The starting design is a 126-residue nanobody directed at a CobW C-terminal domain-containing protein from Bacillota.

Target sequence: MHEAAVSRTVELRPPHPLSAGELEGIVSRLLLRLAEGLSIKGVVPGHIKAFVAEGEPYAAFSCTKPGKVVTRASKDWSGSVFLKPSLSLNVVVFGPAKDEVENLVEKCLVDLPQ

Starting nanobody: QVQLVESGGGLVQAGGSLRLSCAVSGRIPSSKSMGWFRQAPGKEREFVATISLASDETLYADSVKGRFTISRDTAKNMVFLQMNSLKIEDTALYYCAVLKYPPWVTYYRESDVDYWGQGTQVTVSS

This is the structural model for those sequences.
């Protein structure tokens, strides 16, 4: 069984403060793009997860199939405004080569506000 | 500013127990976790255990599951690693660490660490 595990952390630098909903949108689109690129027969063979935080408010995102992102957030998340949130991406998939996963991850991360 | 000071390392016979402590100075957001890495001679530093600062949820490397227990004392701002049933293979320099996110993944890498301690040596003899 060939496991490819890739992690990256970036600081987002949006041009203006983001609401929780706007940030969720950005992160969800990231995960869905990765899921599309890594899916085999409509299923991600592993997991694609992101953890986003700025100080105390945080949210964890996961995607195991194209089209669906599950979010779990701290109580203060929905009322927060985000200036320079940290995004930590963690991808574990079975099948694809590690360098293929790394290349896709880097392509997707370049498009984030940084 | 965050500083981490480990203690409790030493020499112990195989099958024995040892408890590592990490004193934390400074404030760490509850969105992060704290844990332990170790480095055996000639090997890369590897993840051992972590505990969420928000929920106390834990994650252990497979090699230590069932033998090691991570815990913390919030009032004293300390993190502990109880190591039981020690094996010669557990010999390493053990580092306290602050990790970027809580244990919702299956692994951590060195790049997931914000702050390191200086390390405390654990040597397990036959």
């Amino acid at each position: 069984m060939h496991e490819a595990a890739v992690s990256r952390t970036v600081e987002l630098r949006p041009p203006h403060p983001l609401s929780a909903g706007e940030l969720e949108g950005i992160v969800s689109r990231l995960l869905l793009r990765l899921a599309e690129g890594l899916s085999i027969k409509g299923v991600v063979p592993g997991h694609i997860k992101a953890f986003v935080a700025e100080g105390e408010p945080y949210a964890a995102f996961s995607c195991t199939k194209p089209g669906k992102v599950v979010t779990r957030a701290s109580k203060d998340w929905s009322g927060s405004v985000f200036l320079k949130p940290s995004l930590s991406l963690n991808v574990v998939v079975f099948g694809p080569a590690k360098d293929e996963v790394e290349n896709l991850v880097e392509k997707c991360l370049v498009d984030l506000p940084q | 500013q965050v500083q981490l000071v480990e203690s409790g390392g030493g020499l112990v016979q195989a099958g024995g127990s040892l408890r590592l402590s990490c004193a934390v100075s400074g404030r760490i957001p509850s969105s992060k976790s704290m844990g332990w890495f170790r480095q055996a001679p000639g090997k890369e530093r590897e993840f051992v255990a972590t505990i969420s600062l928000a929920s106390d949820e834990t994650l252990y490397a497979d090699s230590v599951k069932g033998r090691f227990t991570i815990s913390r004392d919030t009032a004293k701002n300390m993190v502990f690693l109880q190591m039981n049933s020690l094996k010669i293979e557990d010999t390493a320099l053990y580092y306290c660490a602050v990790l970027k996110y809580p244990p919702w993944v299956t692994y951590y890498r060195e790049s997931d660490v914000d702050y390191w301690g200086q390390g405390t040596q654990v040597t397990v003899s036959s």

Residues are numbered sequentially along each chain, without an antibody scheme. All structures and outcomes here are computed, and none has been checked by experiment.

The nanobody sits against the target's strands and an adjoining loop. In CDR1, Pro29, Ser30 and Ser31 meet the target's loop residues Gly55 and Glu56. In CDR3, Tyr101, Pro102 and Trp104 gather around the target's Phe51. Each step makes several swaps in the parent, the best design so far, and is compared with it.

Consider S31D, Y101D and P102L. Do they raise, lower or preserve binding? The prediction is that they lower it. No reliable pose emerges, and the parent stays. All three positions touched the target's Phe51, and charged aspartates are probably poor neighbours for that nonpolar ring.

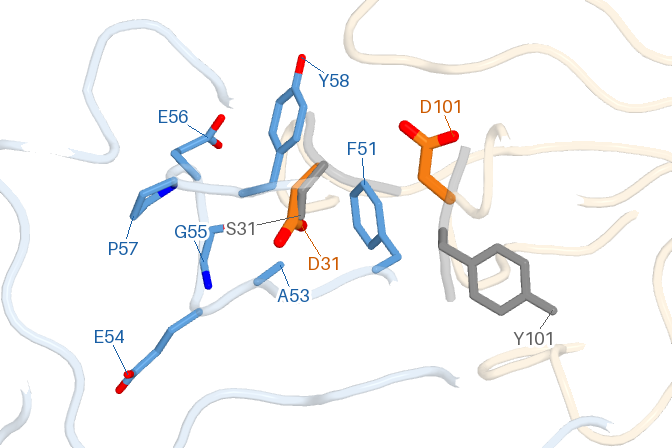
S31D and Y101D are overlaid on the parent's pose near the target's Phe51 and Tyr58, with old side chains gray, new ones orange and target residues blue. Here and below, any dashes link polar atoms that lie close in one sampled model; the text goes by what most predictions agree on, which may be fewer bonds.

What would you expect from S31T, S55L, Y101F and P102G? Stronger predicted binding, making this the parent. Thr31 keeps serine's hydrogen bond to the target's Gly55 backbone and, with its extra methyl, also packs against Ala53 and Glu56. The pose shifts: Phe101 moves to the target's Thr9 and Gly102 only grazes Phe51, while the binder's Ala54, Leu55 and Pro103 close around that ring. This nonpolar cover may explain the gain, though no swap is isolated.

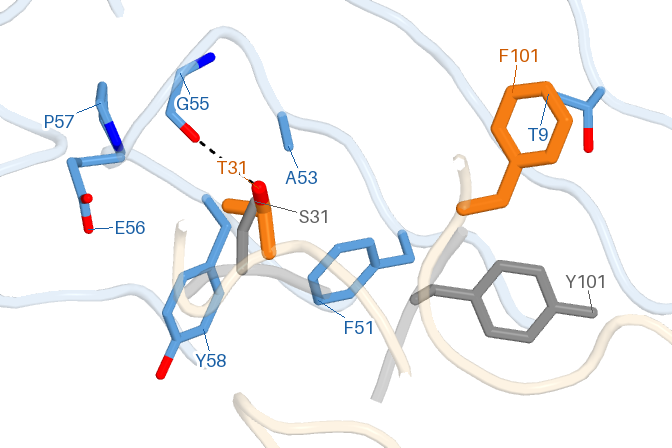
S31T and Y101F are shown with the target's Thr9, Phe51 and Tyr58.

How would you categorise R27K, P29Y and V105Q: enhancing, reducing or neutral? Affinity-enhancing in the model, so all three carry forward. Val105 hardly reached the target, whereas the longer, polar Gln105 hydrogen-bonds to its Thr9 and Ser88. Tyr29 lies against the target's Gly55 and Glu56, which proline only brushed. These gains seem to outweigh losing Arg27's salt bridge to Glu56.

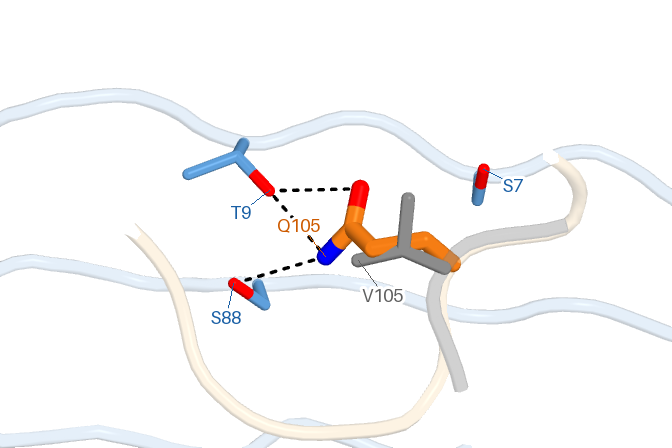
V105Q is shown with the target's Ser7, Thr9 and Ser88.

Is the binder improved by T31M, P103N, W104K and T106N? It appears not; predicted binding worsens sharply, with no dependable pose. Trp104 spread across the target's Lys49, Ala50, Phe51, Ala60 and Asn90. Lysine probably cannot replace that broad ring and would put like charges together, but the other swaps also disturb contacting residues.

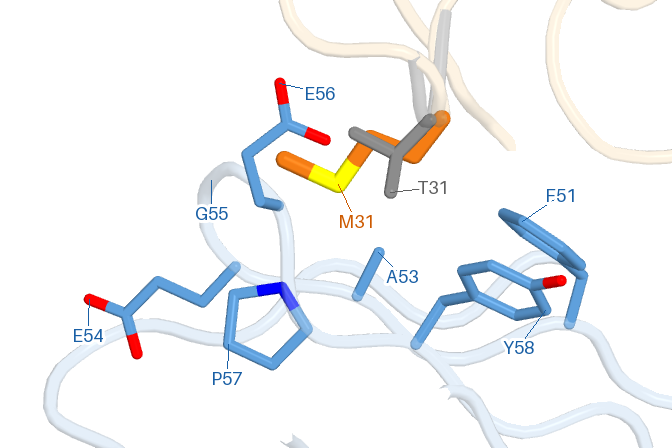
T31M is overlaid on the parent's pose near the target's Phe51, Ala53 and Tyr58.

What is the outcome of S30N and L55F? A large predicted reduction, without a credible pose. Ser30 hydrogen-bonded to the target's Glu56, and Leu55 rested on its Phe51. Both replacements are bulkier and may not fit.

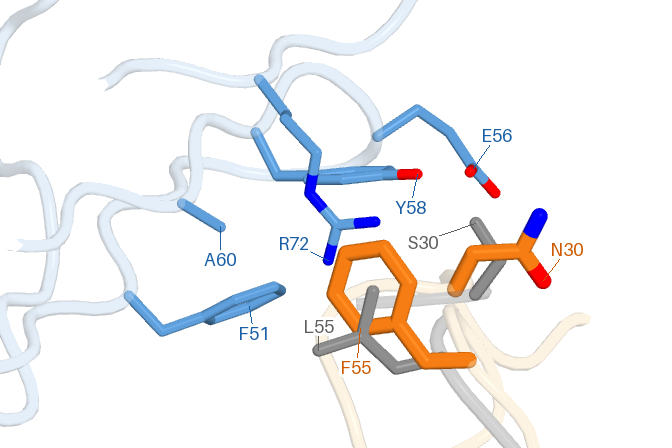
L55F and S30N are overlaid on the parent's pose near the target's Phe51, Glu56 and Tyr58.

Take P103M and T106R. Does binding rise, fall or hold? It is predicted to fall a long way. Met103 still touches the target's Phe51, and Arg106 gains a salt bridge to Glu3 but gives up threonine's hydrogen bonds to Ser7. Losing those bonds, or proline's stiffening of CDR3, may cost more than the bridge returns.

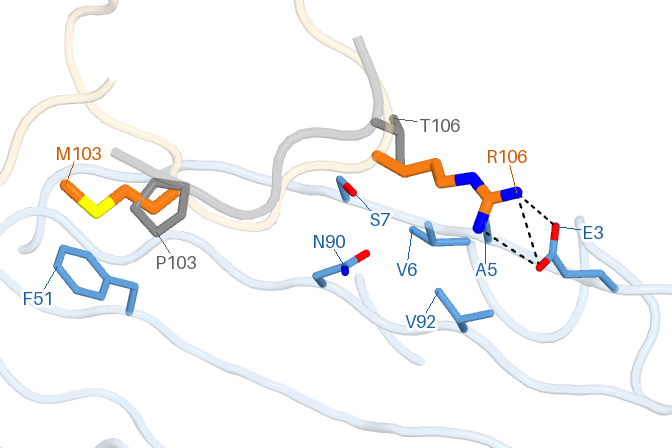
T106R and P103M are shown with the target's Glu3, Ser7 and Phe51.

What should we expect of S30M, L55E, F101Y and P103A? Much weaker predicted binding, with no settled pose. Glu55 brings a charge where leucine met the target's Phe51, Ala103 offers that ring less surface, and Met30 lacks serine's hydroxyl. Any of these could contribute.

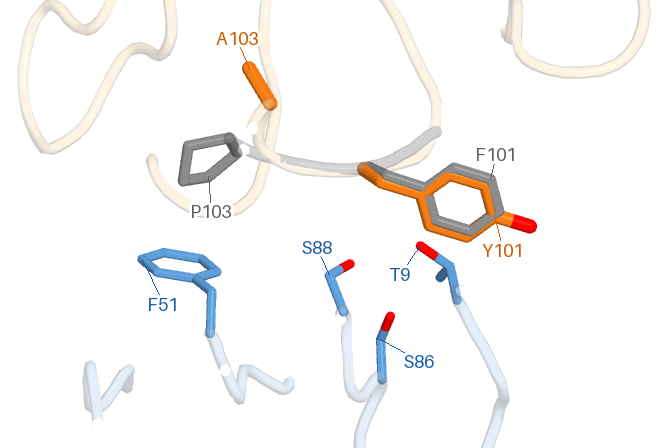
F101Y and P103A are overlaid on the parent's pose near the target's Thr9 and Phe51.

Which category fits I28V, Y29P and A54G? Strongly affinity-reducing, by prediction, and the pose is uncertain. Ile28 was marginal at the interface, but Tyr29 covered the target's loop, and Ala54 touched its Phe51 and Tyr58 with a methyl that glycine lacks.

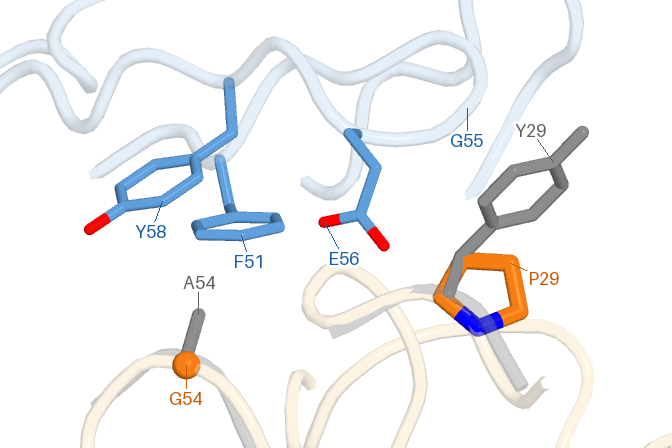
A54G and Y29P are overlaid on the parent's pose near the target's Phe51, Glu56 and Tyr58.

Do Y29P and A54G alone improve the binder? It appears not; modelled binding is again far worse, with no trustworthy pose. The loss therefore does not require I28V, and plausibly reflects thinner packing against the target's loop and aromatic rings.

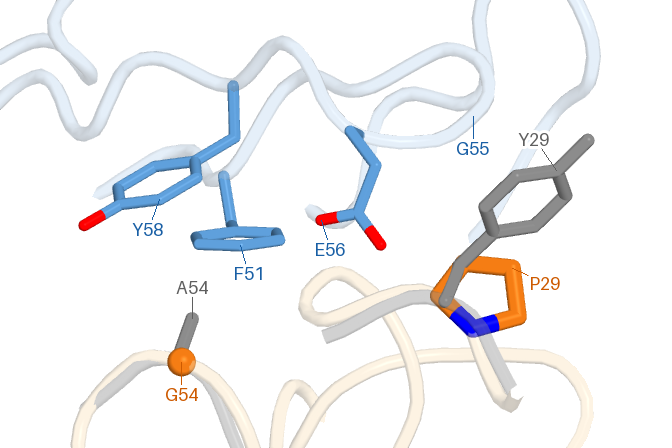
Y29P and A54G are overlaid on the parent's pose near the target's Phe51, Gly55 and Tyr58.

What comes of Y29F, T31I, L55M and F101L? A steep predicted reduction, and the model cannot place the binder reliably. The swaps look mild, but Ile31 lacks the hydroxyl of Thr31, which hydrogen-bonded to the target's Gly55, and Met55 changes the shape presented to Phe51. Being nonpolar may not be enough here.

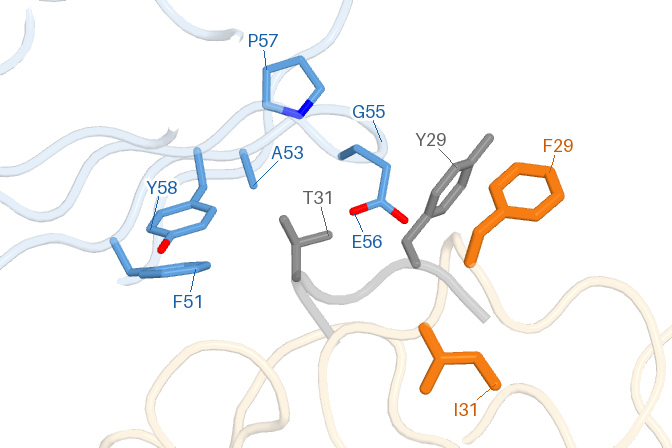
T31I and Y29F are overlaid on the parent's pose near the target's Phe51, Gly55 and Glu56.

Consider Y29R, A54V and P103N. Is binding raised, lowered or preserved? Greatly lowered, the model predicts, with no firm pose. Valine may crowd the spot where Ala54 met the target's Phe51 and Tyr58, while asparagine replaces Pro103's rigid, nonpolar ring with a polar group.

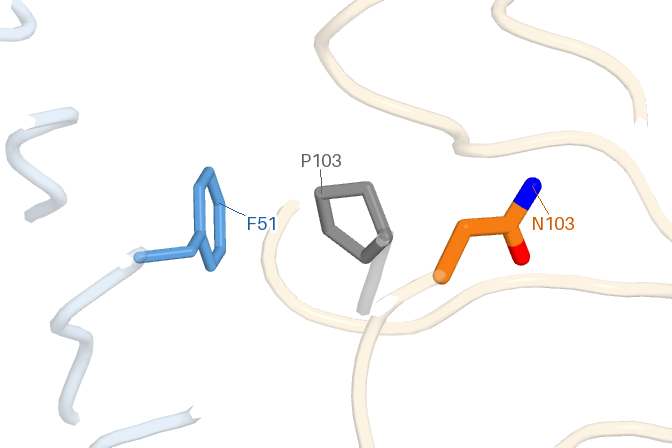
P103N is overlaid on the parent's pose beside the target's Phe51.

What would you expect if Y29F and T106P were applied? Roughly unchanged predicted binding, so the parent stays. Phe29 packs on the target's loop as tyrosine did, suggesting the hydroxyl is dispensable. Pro106 loses the hydrogen bonds to the target's Ser7, and Trp104 loses its bond to Asn90. The contacts do not explain why this costs so little, but the Ser7 bonds look optional.

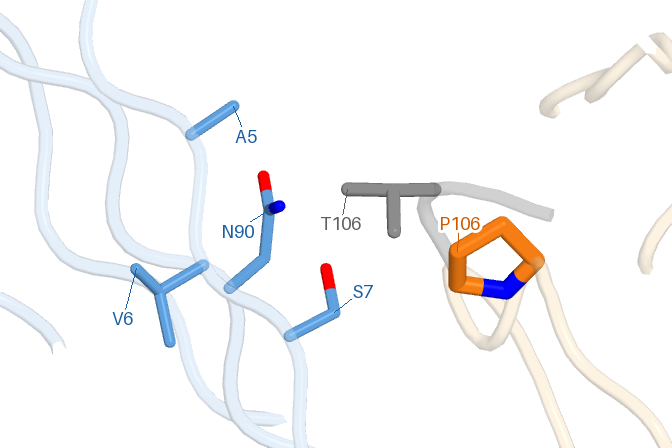
T106P is shown with the target's Ala5, Val6, Ser7 and Asn90.

How would you class I28L, Y29S and F101V? Affinity-neutral in the model, leaving the parent in place. Ser29 trades packing for hydrogen bonds to the target's Gly55 and Glu56, Val101 still reaches Thr9, and Leu28 makes no lasting contact. The target's Ser88 bonds to the binder's Gly102 backbone instead of Gln105. These exchanges seem to balance.

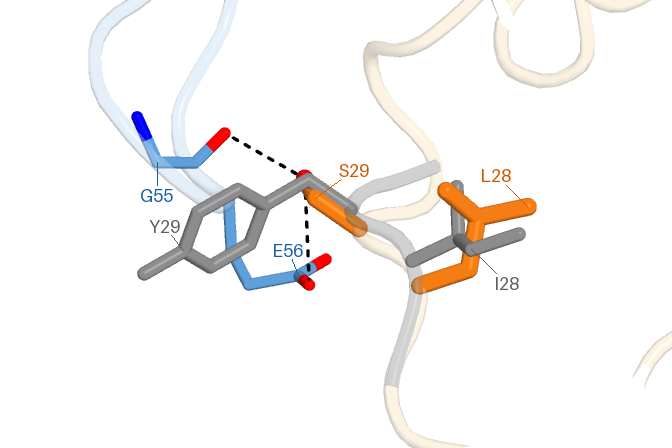
Y29S and I28L are shown with the target's Gly55 and Glu56.

Is the binder improved by Y29P, S30R, F101Y and T106L? It appears not; predicted binding hardly changes, and the parent remains. Pro29 loses most of its loop contact, but Arg30 forms salt bridges to the target's Glu56 and Asp76. Tyr101 stays on Thr9, and Leu106 replaces hydrogen bonds with packing along Ala5, Val6 and Ser7. Tolerance of Y29P here casts suspicion on A54G earlier, although Arg30 may be compensating.

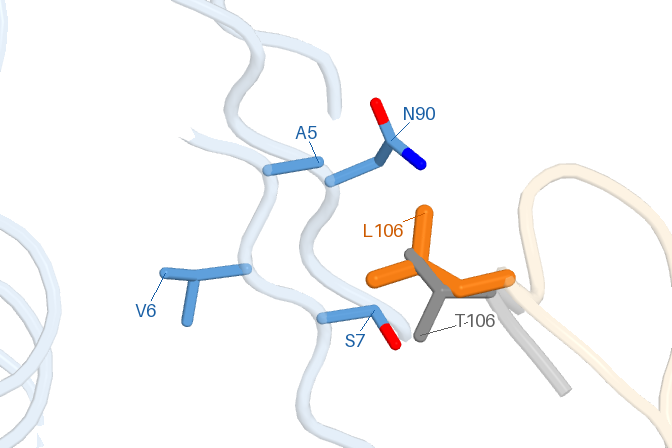
T106L is shown with the target's Ala5, Val6, Ser7 and Asn90.

What is the outcome of L55G, F101Y and T106L? A large predicted reduction, with no convincing pose. The latter two swaps were just tolerated in different company, so the likeliest cause is removing Leu55's side chain from the target's Phe51.

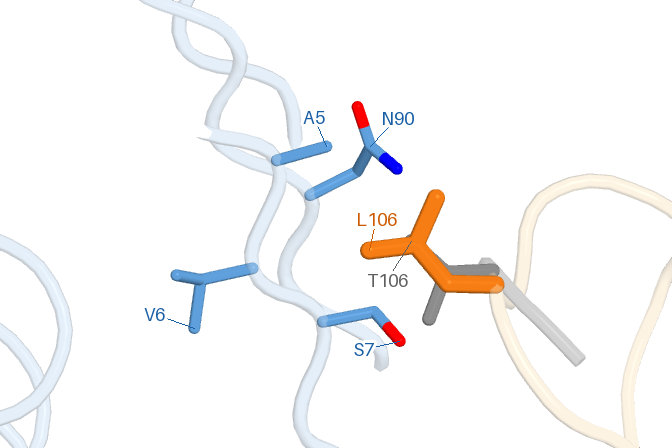
T106L is overlaid on the parent's pose near the target's Ala5, Val6 and Ser7.

Take Y29R and S30V. Do they raise, lower or preserve binding? They lower it markedly, by prediction. Arg29 still lies on the target's loop, but Val30 abandons the hydrogen bonds to Glu56 and rests on Tyr58. Trp104 loses its bond to the target's Asn90, and Gln105 its bond to Ser88. A new salt bridge from the binder's Glu57 to the target's Lys49 apparently cannot make up for this.

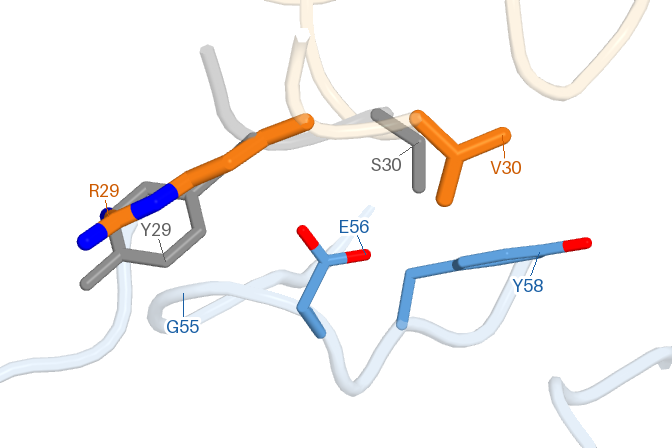
Y29R and S30V are shown with the target's Gly55, Glu56 and Tyr58.

What would you expect from K27R and K32R? Stronger predicted binding, and both are kept. Arg27 restores the salt bridge to the target's Glu56 that lysine did not hold, probably helped by arginine's longer reach and broader charged group. Thr106 also picks up the target's Val6. Position 32 has no steady contact before or after, though an indirect contribution remains possible.

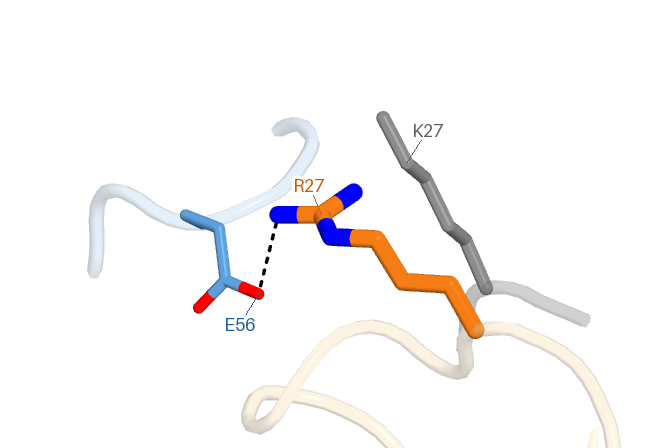
K27R is shown with the target's Glu56.

That design is the best overall, with a confidently modelled interface and far stronger predicted binding than the start. It carries P29Y, S31T, K32R, S55L, Y101F, P102G and V105Q.

Final nanobody: QVQLVESGGGLVQAGGSLRLSCAVSGRIYSTRSMGWFRQAPGKEREFVATISLALDETLYADSVKGRFTISRDTAKNMVFLQMNSLKIEDTALYYCAVLKFGPWQTYYRESDVDYWGQGTQVTVSS

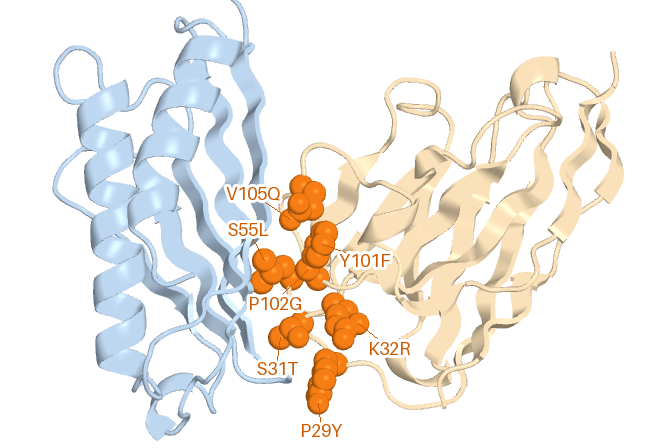
The final complex shows the target in pale blue and the binder in pale orange, with side chains that differ from the start as orange spheres.

So what does this target want? The predictions favor close, mostly nonpolar cover for its Phe51, supplied by the binder's Thr31, small Ala54, branched Leu55, rigid Pro103 and broad Trp104. Around the target's Glu56 they favor arginine at binder position 27 and a polar partner at 30, serine or possibly arginine. Along the strands, Gln105 suits the hydroxyls of the target's Thr9 and Ser88, and Thr106 suits its Ser7.

Binder positions 29, 101 and 106 appear more forgiving, each accepting quite different side chains in some combinations. The predictions argue against putting charge beside Phe51, resizing binder residues 31, 54 or 55, replacing Pro103 or Trp104, and making position 30 nonpolar. Because the swaps came in groups, these preferences are inferences from the overall pattern.